Designing a nanobody against a Pseudomonadota carrier domain-containing protein

The target is a carrier domain-containing protein from Pseudomonadota.

Target sequence: MSSTAQPPIPASGDASEQSPIEKELAVLLVNALNLEVAPEDIVPTDPLYGEGLGLDSIDILEVALEVSRRYGFQLRSDDERNQQIFQSLRTLATHVAEHRVAT

Starting nanobody binder, numbered sequentially along the chain: QVQLQESGGGLVQPGGSLRLSCAASGSDISLFAVGWYRQAPGKQRELVAAIDNDDRTRYADSVKGRFTISRDNAKNTVYLQMNSLKPEDTAVYYCTALNVETFQFYWGQGTQVTVSS

A model of the two together, with the target as the first chain:
Amino acid sequence: MSSTAQPPIPASGDASEQSPIEKELAVLLVNALNLEVAPEDIVPTDPLYGEGLGLDSIDILEVALEVSRRYGFQLRSDDERNQQIFQSLRTLATHVAEHRVAT
Amino acid sequence: QVQLQESGGGLVQPGGSLRLSCAASGSDISLFAVGWYRQAPGKQRELVAAIDNDDRTRYADSVKGRFTISRDNAKNTVYLQMNSLKPEDTAVYYCTALNVETFQFYWGQGTQVTVSS
């Protein structure tokens, strides 16, 4: 329902605007990984791993564990979508929203 | 199908040592980032030690110099050697692993470590 209150997002300028669930996850990431970036400064479409946010594989492991515990689901070990799920804040948030609603 | 088997937890006196094992089957453990996490009653879960697919290691400050994570590829197993154990190390210890190419990941069920004076 909050999605109907949000303005349309232009293709380039609003890629950096976080949705409510993305804001929640940004705080989770900064706290779990002790990141120096402010949660609101995480660009939702930037890669998490490597050059974007600069996470390494150990950081991704921590993200997977914290998200699963915080949101009450476990990512499946053999899910072919895992690379896409962890691609960005936005893709991770989309997956979290799907699992919280579709239970 | 990748499976992780944890072992090595138990009761030990302060100053003692334990070695936790996380044995993998169904895949080559060298393709994984592997982490040991712990959670004590009433405390938040914390990363204790991790080893990535390039053998780079990370340790929590509270265990640095006392704990060593290692990988034995011939046995397809990751170890956490815990020396100079303290009562503060009492916790359930969890092995976790992430395939760095697919981001598929696996959870251990946890093993209790109790350091009692």

All structures and binding outcomes here are computed predictions, not measurements.

1. If you try L98F+V100A+F103W in the starting binder, what outcome would you predict? An improvement. In the binder's CDR3 loop, Phe98 keeps leucine's contacts with target Ile60 and Leu61 and adds Ser57. Trp103, like the phenylalanine before it, lies against target Tyr49, Ile60, Asn82, Gln83 and Phe86, while position 100 stays peripheral. Larger rings may fill this mostly hydrophobic surface better, though no single substitution can be credited. This design becomes the parent sequence, on which further substitutions are made.

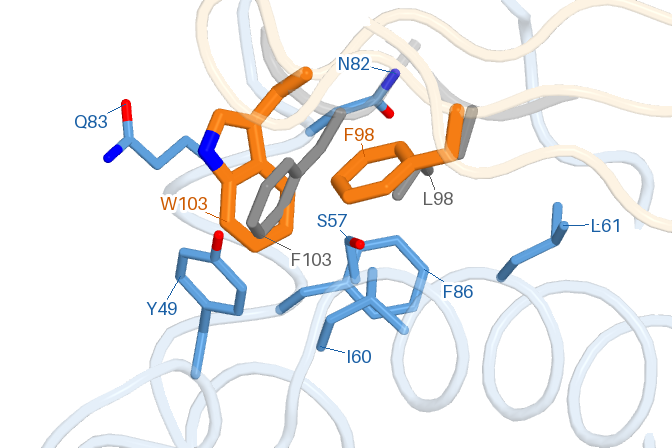
L98F and F103W near target Tyr49, Ile60, Leu61 and Phe86, with old side chains gray, new ones orange and target residues blue. Dashes in these pictures mark polar contacts in a single prediction; the description keeps to bonds found in a majority of the models.

2. Is D52F+F98L+Q104W predicted to bind more strongly or more weakly than the parent sequence? Much more weakly. Binder Phe52 adds contact with target Asp56, and Trp104 settles against target Ser77 and Asp78, but binder Leu98 loses target Ile60 and Leu61. New contacts with polar residues probably cannot replace that hydrophobic packing.

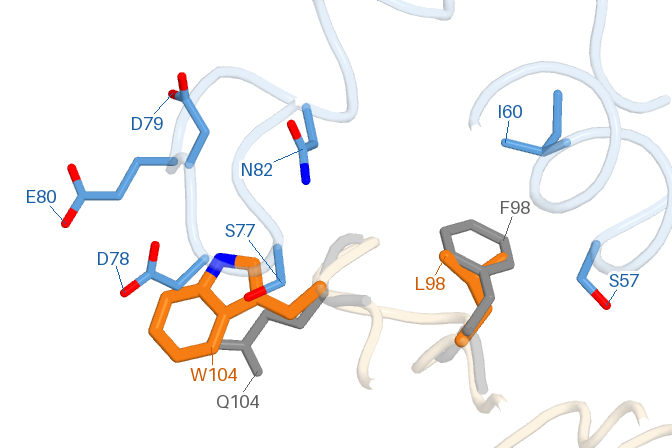
F98L and Q104W with target Ser57, Ile60, Ser77 and Asp78.

3. Does D52R+F98W improve predicted binding? No, it is a regression. In CDR2, binder Arg52 forms a salt bridge with target Asp56, and in CDR3, Trp98 extends to target Tyr49. However, binder Tyr37, Trp103 and Trp107 lose target Leu61, Ile60 and Leu65, respectively. The bulkier side chains may disturb their neighbors' fit.

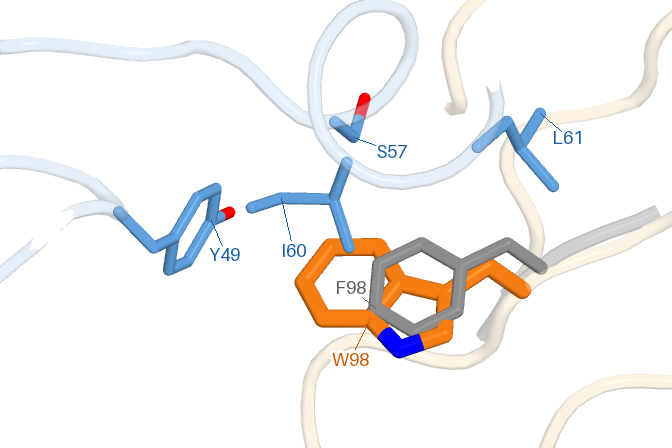
F98W with target Tyr49, Ser57, Ile60 and Leu61.

4. What would you expect F98M+F105W to do to binding? A large predicted decline. Binder Met98 keeps the same partners, though without a rigid ring. The parent's Phe105 nestles among target Ile60, Leu61, Ala64, Leu75, Asn82 and Phe86; tryptophan gives up Ile60 and Asn82 and gains Arg76 and Ser77. It may be too large to sit as snugly.

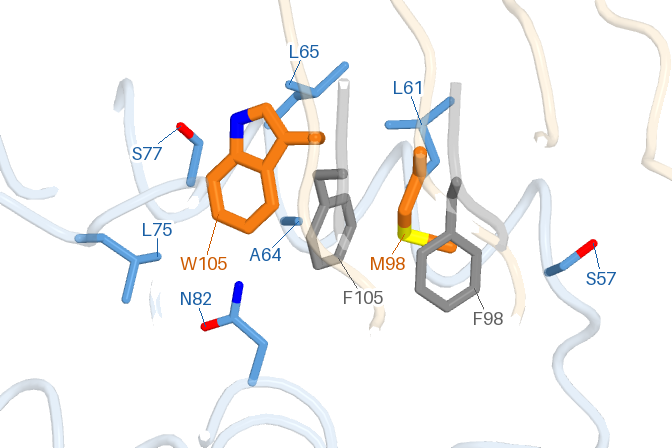
F98M and F105W with target Leu61, Ala64, Leu75, Ser77 and Asn82.

5. Is A33V+F98I a stronger or weaker binder in the model? Far weaker. Val33, in the binder's CDR1, adds target Leu61, but binder Ile98 retains only Leu61, losing target Ser57 and Ile60. Binder Phe105 also loses target Ile60. A short, branched side chain seems unable to cover the surface that Phe98 spans.

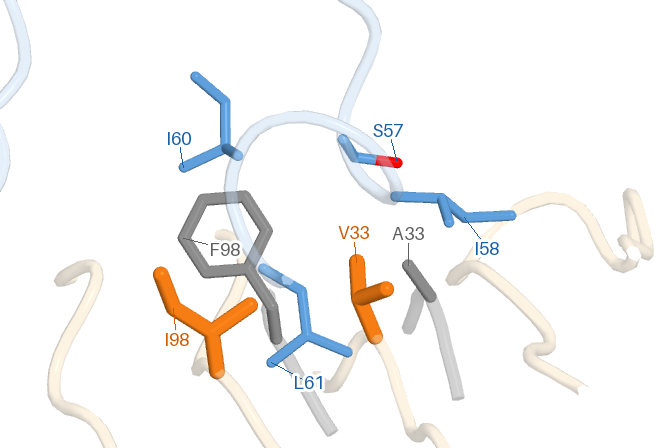
A33V and F98I with target Ser57, Ile58, Ile60 and Leu61.

6. Does I51R+T96V represent a predicted improvement? No, it is about on par, and the parent sequence stays. Binder position 51 only grazes target Ile58 with either side chain. Binder Val96 makes firmer contact with target Leu61 than threonine does, but binder Tyr37 loses that same partner, so the changes may cancel.

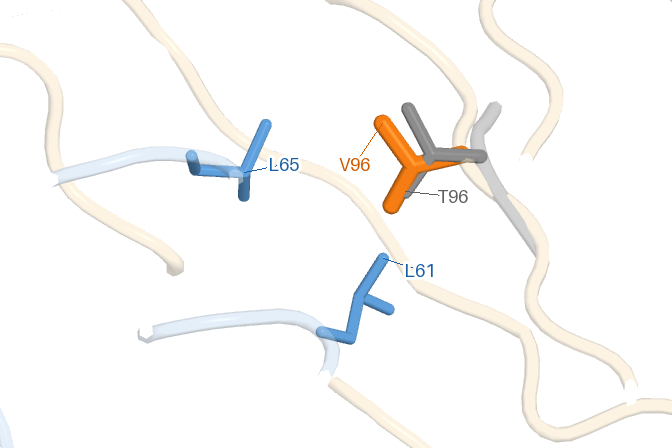
T96V with target Leu61 and Leu65.

7. If you try F98N+W103N+F105W, what outcome would you predict? A steep decline. Binder Asn98 hydrogen-bonds to the backbone of target Ser57 but loses Leu61. Binder Asn103 only brushes the region that tryptophan covers, and Trp105 loses target Ile60, Leu75 and Asn82. Small polar side chains are probably poor replacements for rings on this surface.

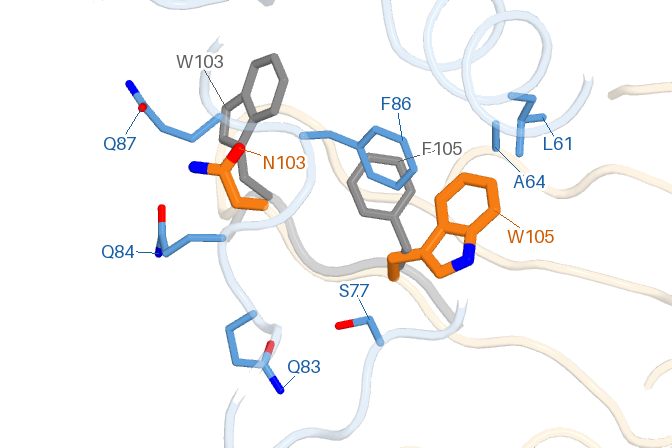
W103N and F105W near target Leu61, Ala64, Gln83 and Phe86, with the old binder laid onto the new pose.

8. Is N53D+F98L expected to bind more strongly or more weakly than the parent sequence? More weakly. Binder position 53 has no steady target contact before or after, while Leu98 keeps target Ser57 and Ile60 but loses Leu61. The missing ring is the likelier cause, although added negative charge near an acidic target could contribute.

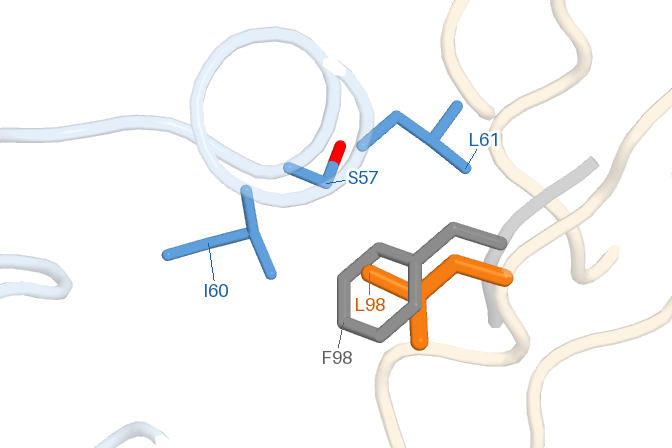
F98L with target Ser57, Ile60 and Leu61.

9. Does A100L+W103M improve modelled binding? No, it worsens it. Binder Leu100 now rests against target Tyr49 and Ser57, which alanine only skims. Binder Met103, however, keeps only target Phe86 from tryptophan's partners, adds Gln84, and loses the backbone hydrogen bond with Asn82. A flexible chain apparently cannot stand in for the broad ring.

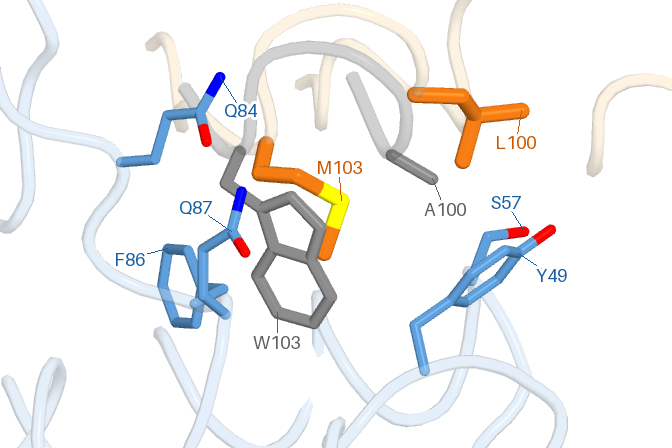
A100L and W103M near target Tyr49, Ser57, Gln84 and Phe86, with the old binder laid onto the new pose.

10. What outcome would you anticipate from T96Y+F98N? A predicted decline. Binder Tyr96 packs against target Leu61 and Leu65, which threonine hardly reaches, but binder Trp107 loses Leu65. Binder Asn98 bonds to the backbone of target Ser57 and lets go of Ile60. A ring at 96 does not appear to make up for one removed at 98.

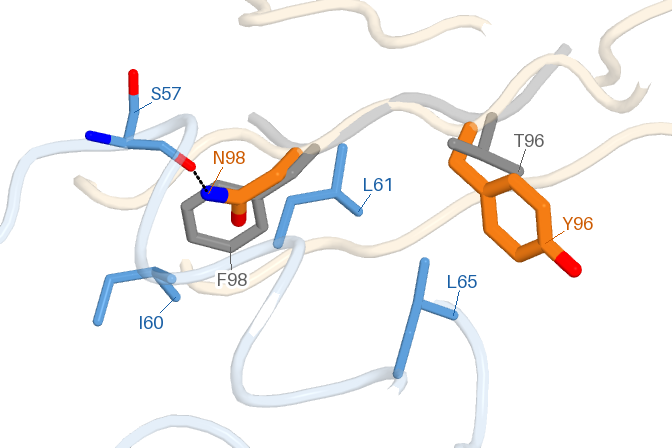
T96Y and F98N with target Ser57, Ile60, Leu61 and Leu65.

11. Is R58F+F105V predicted to be stronger or weaker? Far weaker. Binder Arg58 forms salt bridges with target Asp56, Asp59 and Glu62, whereas phenylalanine finds no steady partner. Binder Val105 loses the ring's hydrophobic contacts and the backbone hydrogen bond with target Ser77. Either loss could be costly, and this design cannot separate them.

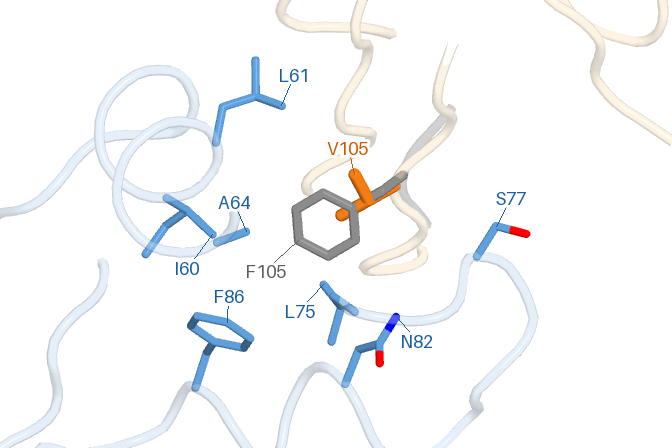
F105V with target Ile60, Leu61, Ala64, Leu75 and Phe86.

12. Does G35S+A97P+F105Y represent a predicted improvement? No, a large regression. Binder Ser35 makes only glancing contact, and Pro97 loses alanine's faint touch on target Leu61. Binder Tyr105 hydrogen-bonds to the backbone of target Leu75 but no longer packs against Ile60, Leu75, Asn82 or Phe86. Its hydroxyl may displace the ring, and proline may distort the base of CDR3.

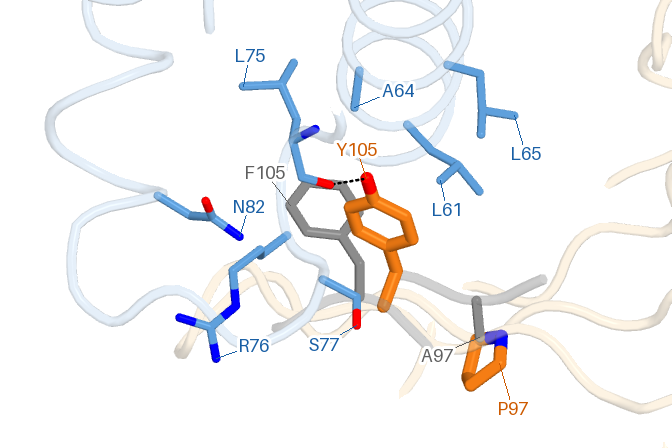
A97P and F105Y with target Leu61, Ala64, Leu75, Ser77 and Asn82.

13. If you try I29V+G35W+Q104R, what outcome would you predict? An improvement. Where binder Gly35 scarcely reaches target Leu61, tryptophan packs against Ile58, Leu61 and Glu62 and hydrogen-bonds to the Ile58 backbone. Binder Arg104 rests against target Asp78, and position 29 remains out of contact. Filling the space beside the target helix is a plausible explanation, though Trp35 is not tested alone. This design becomes the parent sequence.

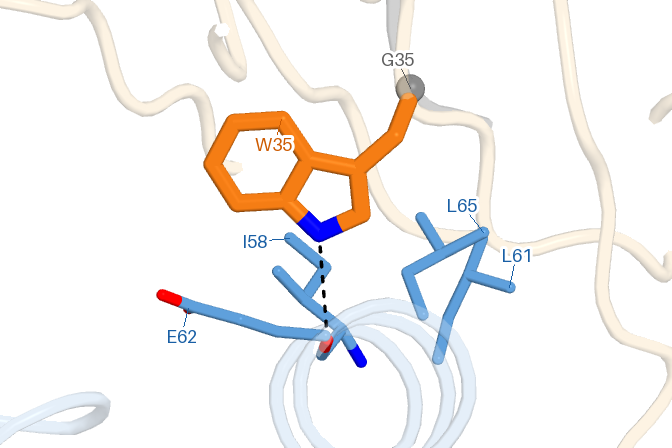
G35W with target Ile58, Leu61, Glu62 and Leu65.

14. Is D52L+R58K expected to be a stronger or weaker binder than the parent sequence? Weaker. Binder Leu52 removes a negative charge near target Asp56 and still touches Ile58. Binder Lys58 keeps the salt bridge to target Asp59 but loses Asp56, Glu62 and Ile58, and binder Trp35 loses its hydrogen bond. Relieving the repulsion is apparently not enough.

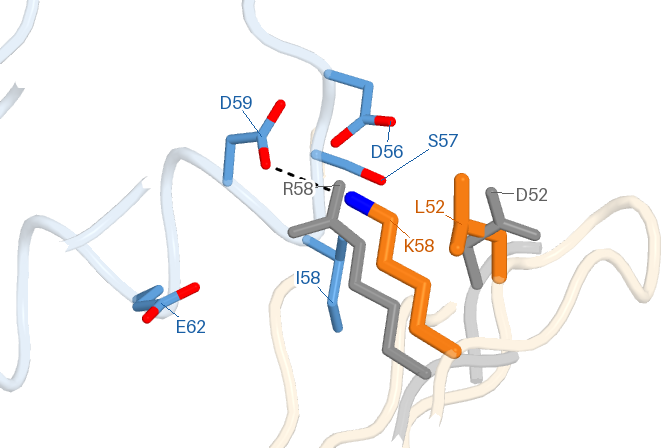
D52L and R58K with target Asp56, Ile58, Asp59 and Glu62.

15. Does D52G+R58K improve predicted binding? Yes. Binder Gly52 also removes the repulsion but hardly touches target Ile58, and Lys58 now pairs with target Glu62. Binder Asn53 gains a hydrogen bond to target Ser57, and binder Leu47 gains target Leu65 and Glu66. This design differs from the previous one only at position 52, so glycine is favored over leucine there, perhaps because it lets CDR2 settle closer. It becomes the parent sequence.

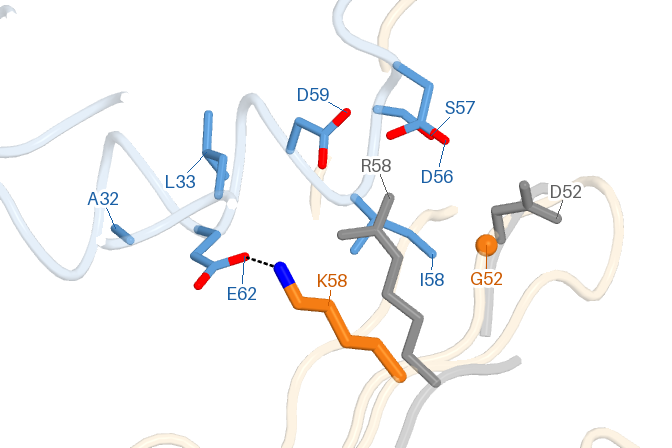
D52G and R58K with target Asp56, Ser57, Ile58, Asp59 and Glu62.

16. What would you expect from G52N+A97Y? A predicted decline. Binder Asn52 packs against target Ile58 and bonds to its backbone, but binder Asn53 loses its bond to target Ser57. Binder Tyr97, like alanine, only grazes target Leu61. A side chain at 52 may crowd the loop, although the contacts do not settle which substitution is responsible.

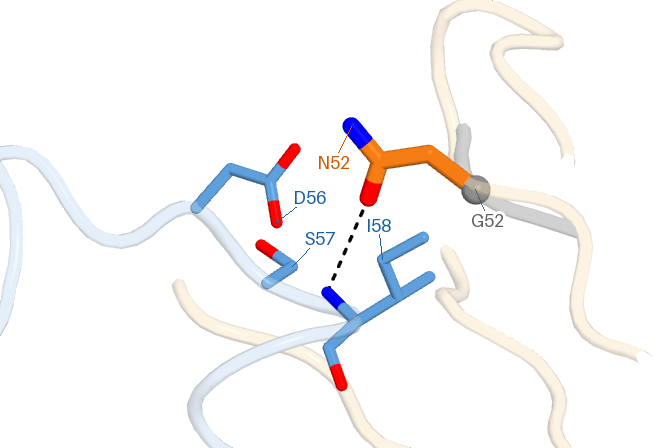
G52N with target Asp56, Ser57 and Ile58.

Design 15 is the best overall, with a confidently modelled interface and far better predicted binding than the start. It carries I29V+G35W+D52G+R58K+L98F+V100A+F103W+Q104R.

Final sequence: QVQLQESGGGLVQPGGSLRLSCAASGSDVSLFAVWWYRQAPGKQRELVAAIGNDDRTKYADSVKGRFTISRDNAKNTVYLQMNSLKPEDTAVYYCTAFNAETWRFYWGQGTQVTVSS

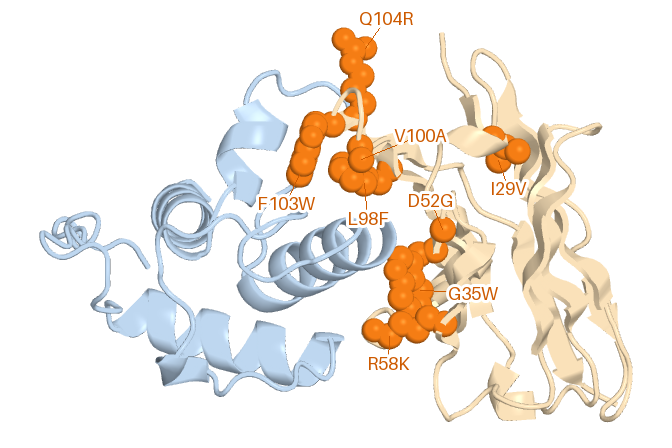
The final complex, with the target pale blue, the binder pale orange and side chains that differ from the start as orange spheres.

The predictions favor aromatic rings of the right size against the target's hydrophobic surface. Binder Phe98 covers target Ser57, Ile60 and Leu61; binder Trp103 reaches target Tyr49, Ile60 and Phe86; and binder Phe105 sits among target Leu61, Ala64, Leu75 and Phe86, with a backbone bond to Ser77. Every design that replaces one of these rings fares worse, even with another aromatic, though always alongside other substitutions. Binder Trp35 extends the coverage over target Ile58, Leu61 and Leu65.

Beside the target's acidic Asp56, Asp59 and Glu62, the predictions favor positive charge, supplied by binder Arg56 and Lys58, and glycine at binder position 52. Lysine at 58 is not shown to be better than arginine. The changes to avoid appear to be bulk at 52, loss of the charge at 58, and trading the rings' close packing for extra hydrogen bonds or peripheral contacts.